The starting design is a 121-residue nanobody modelled against a YCII-related domain-containing protein from Sphingobacteriales bacterium UPWRP_1. All structures and binding effects described here come from computation, not experiment.

Target sequence: MLTTNPKINFTHEGTAMAVTPDYINAQIAKMKTYTLLLLKSGPNRGNYTNDELNNLQAGHLKHIFEMKLSGKLSIVGPLLSNGNLRGIGIFNASEEEVTQLMAEDPSVKAGLLTVETHPWLGLPGDALPE

Starting nanobody: QVQLVESGGGSVQAGGSLRLSCAASGVTGHILGMGWFRQAPGKQREFVAAIDIVLEMFYYADSVKGRFTITRDNAKNTMYLQMDSLKPEDTAVYYCNAEIIDDYGKRYLYWGQGTQVTVSS

Modelled complex:
């Protein structure tokens, strides 16, 4: 009885992957440096009408998706919880490049959002599950 | 069970102001957005105003723009509609709704029972 097919696979004589120290070390060895972007509430929100805010948000979203299409930004999204942290992003770019890219963001220029970056180790190929 | 309760309706003279509230209770997920709709006798329900809470975007029907302001209290799951410069044409039952996402990503739309607004000449 010889099966290693994942769809019909069953644990047989160690063919199933276990989370061992060796497995963990191999995963850590694959990690690569990325940049974590934190978008936080900025000080100038009270300076704008709702129409102006809508326009700035539309420009912000356009900038976000342009960076995704270019391959610089991989994972991005707003927080659903209340608070000062409004969104995150994971970039395949240095902190310096991310800061420069975000300086072009209309919501950052307008002071609706502020930018904080951190170096971040991630596993290449990680994706949000379907 | 999610419940939306409108309050703040009533009768007012033309040119006056009212403030409607919509309080959401029983929310086990996250509110993505809230809105106000109205229905006058013999007319279809029409959009009045909405807020996309996550993206912080604001929408108004042309007939109310500049007179009505939608806001929310982040801490209380409560939305408000400040209605200024009221006209007899604003007379209607006002309904709130809310779109809520659960922990599994499924989205649900809930409606309140409505509150009457009457504007007399």
């Amino acid at each position: 009885m010889l099966t290693t097919n994942p769809k019909i696979n069953f644990t047989h004589e160690g063919t199933a992957m276990a989370v061992t120290p060796d497995y963990i070390n191999a995963q850590i060895a694959k990690m690569k440096t990325y940049t974590l972007l934190l978008l936080k509430s900025g000080p100038n929100r009270g300076n704008y009408t709702n129409d102006e805010l809508n326009n700035l948000q539309a420009g912000h979203l356009k900038h976000i998706f342009e960076m995704k299409l270019s391959g610089k930004l991989s994972i991005v999204g707003p927080l659903l919880s209340n608070g000062n942290l409004r969104g995150i992003g994971i970039f395949n770019a240095s902190e310096e490049e991310v800061t420069q890219l975000m300086a072009e963001d209309p919501s950052v220029k307008a002071g609706l959002l502020t930018v904080e970056t951190h170096p971040w180790l991630g596993l290449p190929g990680d994706a949000l599950p379907e | 069970q999610v419940q939306l309760v409108e309050s703040g309706g009533g009768s007012v003279q033309a040119g006056g102001s009212l403030r409607l509230s919509c309080a959401a209770s029983g929310v086990t997920g996250h509110i993505l957005g809230m809105g106000w709709f109205r229905q006058a006798p013999g007319k279809q329900r029409e959009f009045v105003a909405a807020i996309d809470i996550v993206l912080e975007m604001f929408y108004y029907a042309d007939s109310v723009k500049g007179r009505f302001t939608i806001t929310r209290d982040n801490a209380k799951n409560t939305m408000y509609l400040q209605m200024d410069s009221l006209k007899p044409e604003d007379t209607a039952v006002y309904y709130c709704n809310a779109e809520i996402i659960d922990d599994y990503g499924k989205r649900y739309l809930y409606w309140g029972q409505g509150t009457q607004v009457t504007v007399s000449s």

Numbering runs sequentially along each chain, without an antibody scheme. The binder sits mainly on its CDR2, where L55, M57 and F58 lie along a helical stretch of the target bearing N50, L53, N54, Q57 and L61. Binder V54 rests on target P78, and binder E56 forms salt bridges with target R45 and R86. In CDR1, H30 meets the target's loop at L80, and framework residues add polar contacts at the edges. Each candidate alters the baseline, meaning the best design so far, and is compared with it.

## Candidate 1: V54A and I101D

V54A shortens the valine that packs on target P78, and I101D puts a charge on a CDR3 residue that only grazes target L80. Predicted affinity falls sharply, and the starting design remains the baseline. No reliable binding pose emerges. Lost nonpolar cover and an acid beside a leucine are both plausible causes.

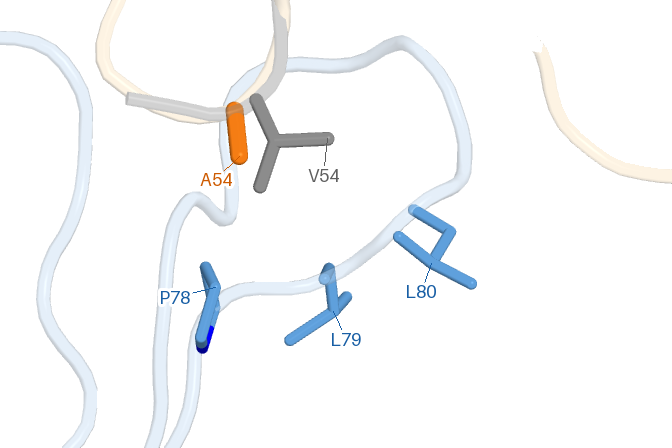
V54A laid onto the baseline pose near target P78, L79 and L80, with the old side chain in gray, the new in orange and target residues in blue. Here and below, any dashes link polar atoms that lie close in one sampled model; only those that persist from model to model count as bonds in the text.

## Candidate 2: V54I and M57H

V54I adds a carbon against target P78, while M57H replaces the methionine lying across target N54 and Q57. The pair is expected to hurt badly and is set aside. The model cannot place this binder with confidence. Isoleucine may crowd a snug site, or histidine's rigid ring may fit the helix less well than a flexible methionine.

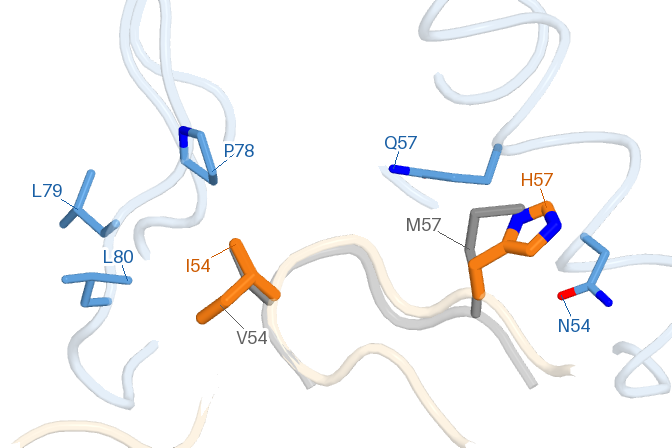
V54I and M57H with target N54, Q57, P78, L79 and L80.

## Candidate 3: I53Y and L55F

I53Y and L55F introduce aromatic rings into CDR2. I53 has no lasting contact with the target, whereas L55 packs on target L61 and hydrogen-bonds through its backbone to Q57. Together the changes are predicted to stabilize the complex, and both enter the baseline.

F55 keeps the leucine's contacts and also reaches target P78, while Y53 brushes target R86. Elsewhere, binder H30 now meets target S81, and the backbone of binder I70 bonds to target N50. A broader nonpolar surface spanning L61 and P78 may explain the gain, though the tyrosine could share the credit.

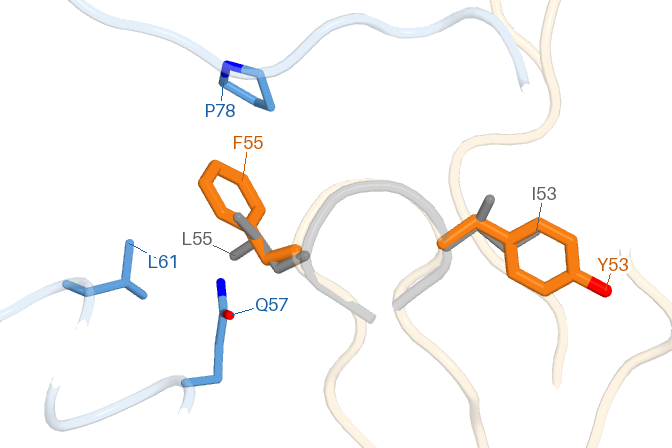
L55F and I53Y with target Q57, L61 and P78.

## Candidate 4: H30N and D103S

H30N replaces the histidine resting on target L80 and S81, and D103S removes a CDR3 charge that has no steady partner. Predicted affinity rises, so both changes are carried forward.

N30 retains the packing and adds a hydrogen bond to the backbone of target N82. Its neighbors engage too: the backbone of I31 bonds to target N82, L32 packs on target L80, and the backbone of Y53 bonds to target R86. The compact amide probably lets CDR1 settle against the target loop. S103 makes no lasting contact, although an indirect contribution cannot be excluded.

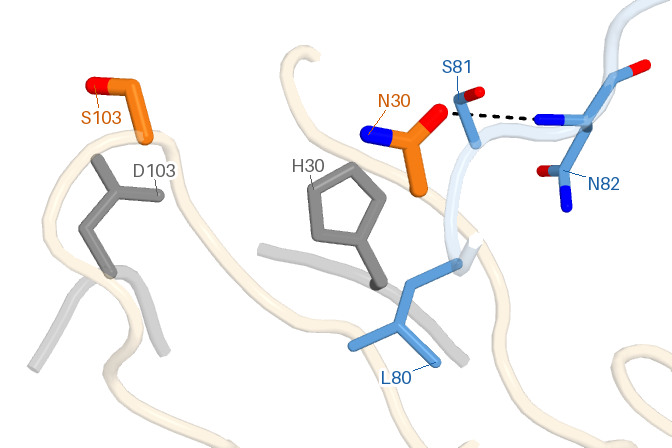
H30N and D103S, shown with target L80, S81 and N82.

## Candidate 5: N30Y and F55L

N30Y puts a large ring in place of the asparagine bonded to target N82, and F55L restores leucine where phenylalanine spans target L61 and P78. This combination is predicted to destabilize the complex strongly, and the baseline stands.

Y30 still packs on L80 and S81 but lacks the N82 bond, and L55 falls short of P78. The supporting contacts of binder I31, L32 and Y53 disappear, while binder R72 comes near the like-charged target R86. The bulkier residue may be unseating CDR1.

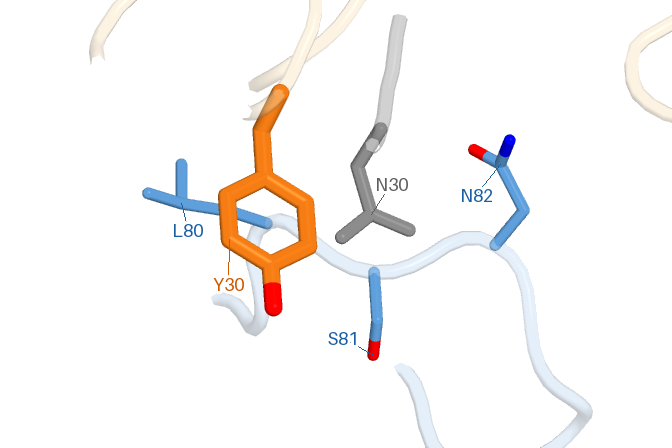
N30Y beside target L80, S81 and N82.

## Candidate 6: V54D and M57H

Binder V54, which now packs on both P78 and L80 of the target, is changed by V54D. M57H again replaces the methionine on target N54 and Q57. A large loss of affinity is predicted, and neither change is kept. No dependable pose is found. Burying a carboxylate against proline and leucine would be costly, but the histidine may also contribute.

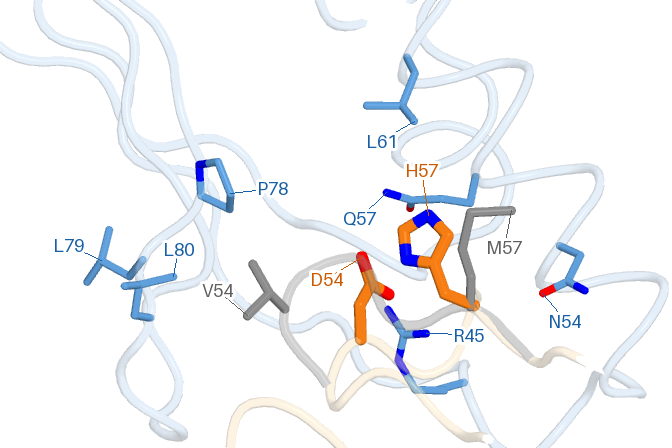
V54D and M57H laid onto the baseline pose, near target N54, Q57, P78 and L80.

## Candidate 7: V54L and F58H

V54L lengthens the side chain on target P78 and L80. F58H puts a smaller, more polar ring where phenylalanine packs on target N50, L53 and N54. The changes are expected to hurt severely and are dropped. With the pose uncertain, the reasons are conjectural: leucine may not fit valine's space, and histidine offers L53 a poorer nonpolar partner.

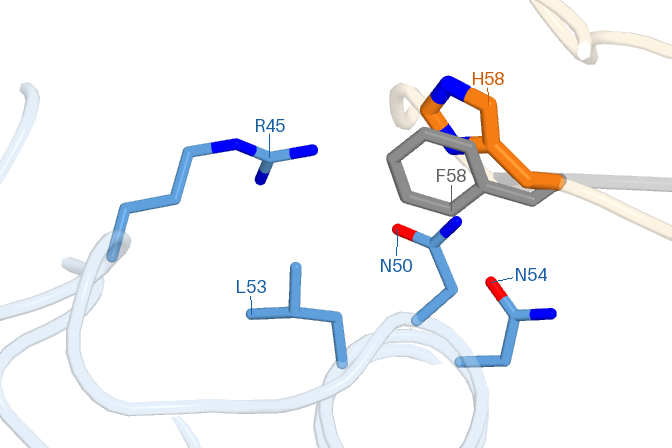
F58H with target R45, N50, L53 and N54.

## Candidate 8: L32D and F58N

L32D and F58N make two hydrophobic residues polar, the first lying on target L80 and the second on target N50, L53 and N54. Predicted affinity drops steeply, leaving the baseline in place. The complex has no convincing pose, probably because each target leucine would face a group that prefers water.

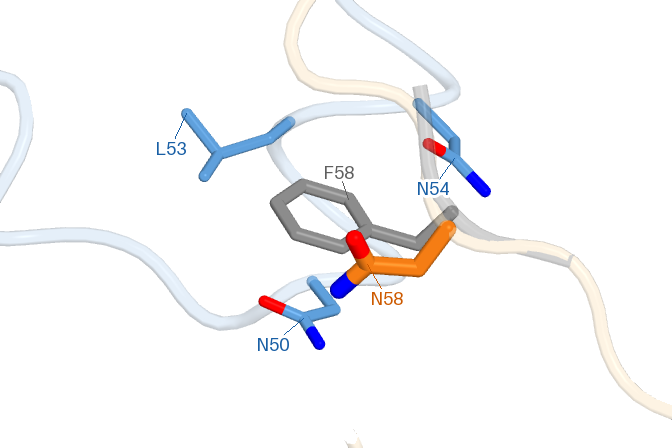
F58N laid onto the baseline pose beside target N50, L53 and N54.

## Candidate 9: I31T and F55M

I31T alters a residue that bonds to target N82 through its backbone, and F55M replaces the ring on target L61 and P78. Predicted affinity is essentially unchanged, so the baseline is retained.

T31 keeps the N82 bond, as suits a main-chain interaction. M55 preserves the Q57 bond and the L61 packing but loses P78. Unless the two changes offset each other, a long nonpolar chain can stand in for the ring, and touching P78 from here is not essential.

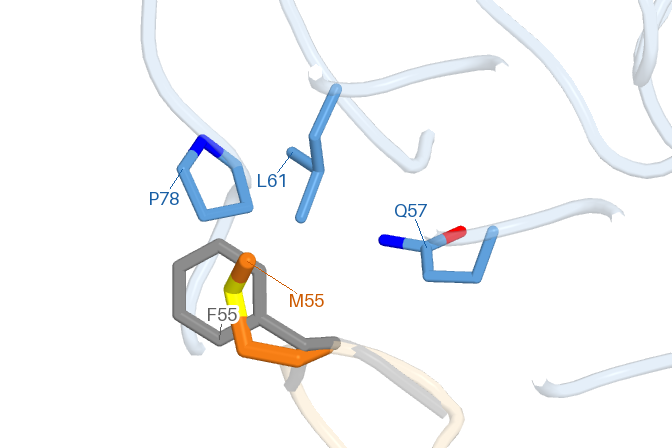
F55M with target Q57, L61 and P78.

## Candidate 10: F55M and E56T

F55M again replaces the ring on target L61 and P78, this time with E56T, which removes the glutamate paired with target R45 and R86. The result is a strong predicted destabilization, and the candidate is discarded.

M55 makes all the phenylalanine's contacts here, but T56 only skims target R45 and N54. Binder R72 approaches target R86, and CDR1 loses contacts with the target loop, although binder I101 gains packing on L80. Since methionine is tolerated in candidate 9, the missing salt bridges are the likelier cause.

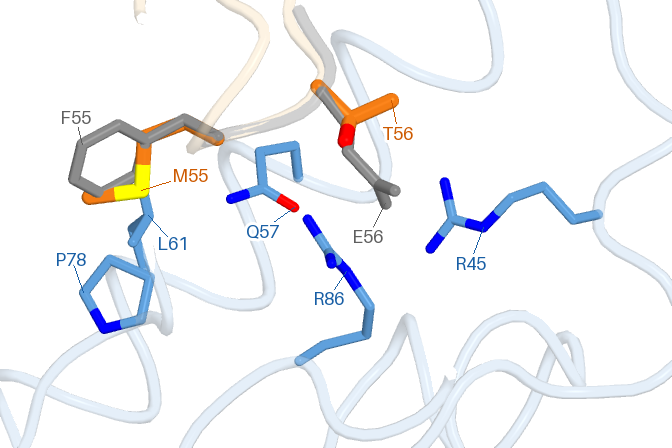
F55M and E56T with target R45, Q57, L61, P78 and R86.

## Candidate 11: N30L and F55G

N30L removes the amide that bonds to target N82, and F55G deletes the side chain covering target L61 and P78. These changes are expected to do substantial harm and are not adopted. The model finds no trustworthy pose. Leucine's side chain cannot donate a hydrogen bond, and glycine both bares the nonpolar patch and may loosen CDR2.

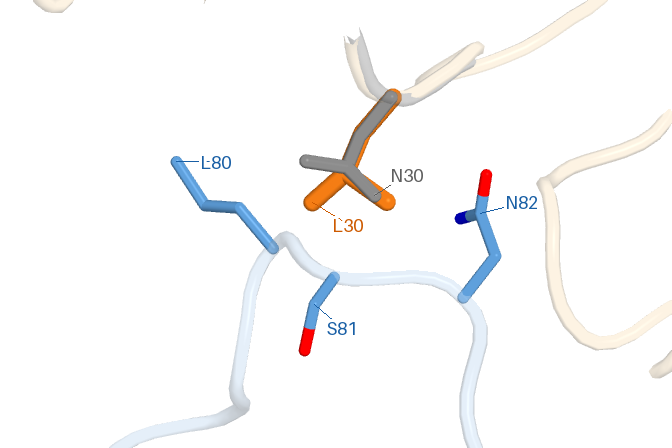
N30L laid onto the baseline pose beside target L80, S81 and N82.

## Candidate 12: L32W and F58Y

L32W enlarges the residue on target L80, while F58Y adds a hydroxyl to the ring on target N50, L53 and N54. The complex is predicted to be much less stable, so the baseline holds.

Both new residues keep their predecessors' contacts, and binder I101 gains one with L80. However, binder N30 leaves target S81, and the backbone bonds of I31 and Y53 are lost. Tryptophan's bulk may displace CDR1, though a penalty from the hydroxyl remains possible.

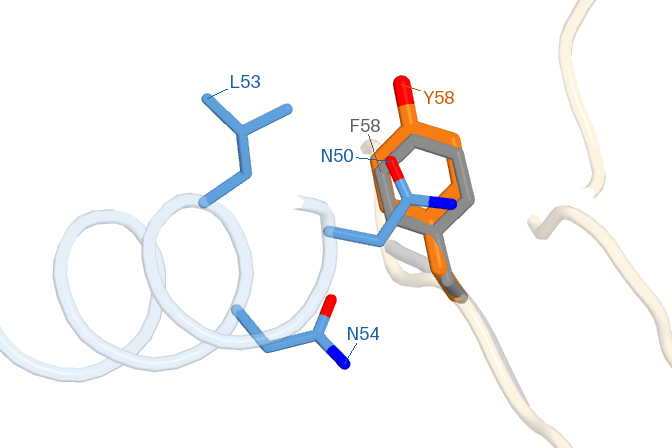
F58Y with target N50, L53 and N54.

## Candidate 13: E56Y and M57V

E56Y replaces the acid between target R45 and R86, and M57V shortens the side chain on target N54 and Q57. Predicted affinity falls a long way, and both are rejected.

Y56 packs on both arginines and hydrogen-bonds to R86, but it cannot form salt bridges. V57 scarcely reaches the helix. As in candidate 10, a neutral residue seems a poor substitute at 56, although lost packing at 57 may matter too.

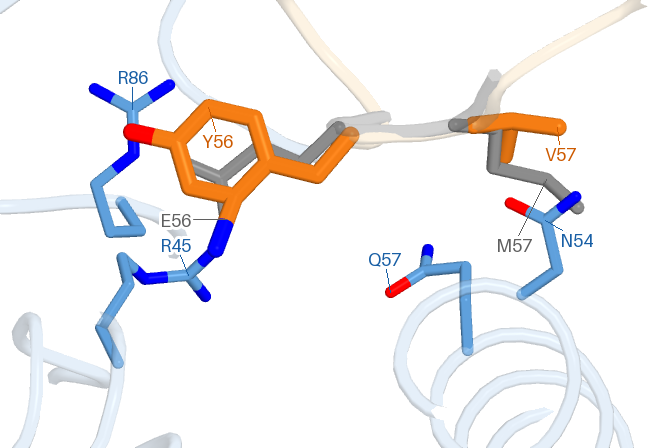
E56Y and M57V with target R45, N54, Q57 and R86.

## Candidate 14: G29S and N30K

G29S changes a glycine with no steady target contact, and N30K replaces the asparagine on target L80, S81 and N82. The pair is expected to hurt greatly and goes no further.

S29 also finds no partner. K30 packs only on L80 and brings a positive charge near target R86, while the supporting contacts of binder I31, L32 and Y53 vanish. Repulsion and the lost N82 bond are likely factors, and serine may also restrict the loop's shape.

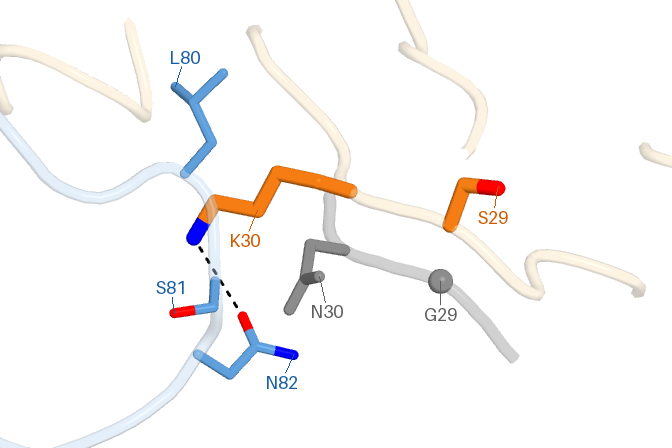
N30K and G29S with target L80, S81 and N82.

## Candidate 15: N30E and I100L

N30E puts an acid in place of the amide bonded to target N82, and I100L changes a CDR3 residue without lasting contacts. Predicted affinity falls, though less steeply than with the lysine candidate, and the baseline is kept.

E30 packs on L80 and S81, and L100 remains unengaged. A carboxylate cannot donate a hydrogen bond as asparagine can, which may explain the lost N82 contact and the decline.

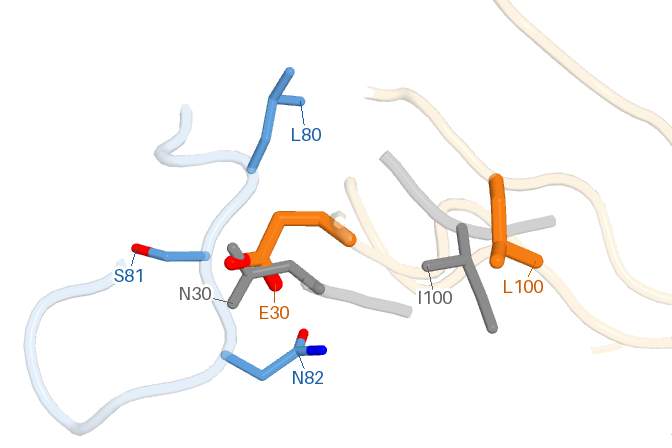
N30E and I100L, shown with target L80, S81 and N82.

## Candidate 16: N30H and F55L

N30H and F55L restore the starting residues where asparagine bonds to target N82 and phenylalanine covers target L61 and P78. The reversal is predicted to destabilize the complex heavily and is not carried forward.

H30 keeps L80 and S81 but loses the N82 bond, L55 misses P78, and the supporting contacts of binder I31, L32 and Y53 go as well. Because Y53 and S103 are still present, the earlier gains appear to depend on N30, F55 or both.

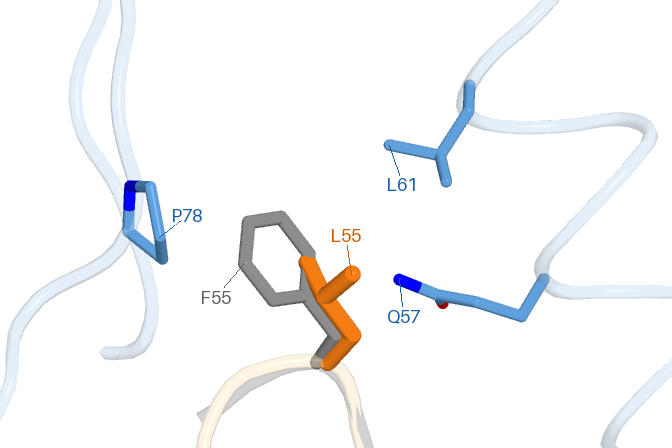
F55L with target Q57, L61 and P78.

## The final design and what the target favors

The best design overall is candidate 4, carrying H30N, I53Y, L55F and D103S. Its predicted affinity is far higher than the starting design's, and its interface is modelled with moderate confidence.

Final nanobody: QVQLVESGGGSVQAGGSLRLSCAASGVTGNILGMGWFRQAPGKQREFVAAIDYVFEMFYYADSVKGRFTITRDNAKNTMYLQMDSLKPEDTAVYYCNAEIIDSYGKRYLYWGQGTQVTVSS

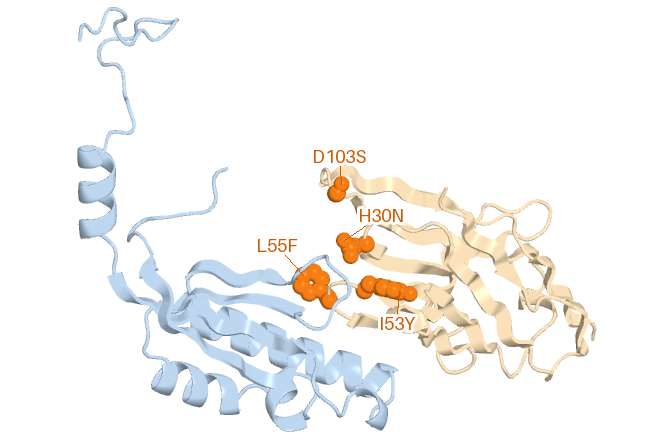
The whole final complex, with the target in pale blue, the binder in pale orange and side chains that differ from the start as orange spheres.

Because the changes come in pairs, preferences at single positions are inferences. The predictions favor an interface carried by binder positions 54 to 58 and supported by CDR1. Valine suits 54, against target P78 and L80, and a large nonpolar residue, phenylalanine or perhaps methionine, suits 55, against target L61. Position 56 favors glutamate for target R45 and R86, while methionine at 57 and phenylalanine at 58 cover the target helix. In CDR1, the preference is for asparagine at 30, a compact donor to the backbone of target N82, and leucine at 32, on target L80. Position 31 binds through its backbone and appears more permissive.

The predictions argue against resizing the valine at 54, shrinking 55, removing the charge at 56, placing polar groups on the nonpolar patches, and adding bulk at 30 or 32. They also disfavor charge at 30, especially a positive one near target R86.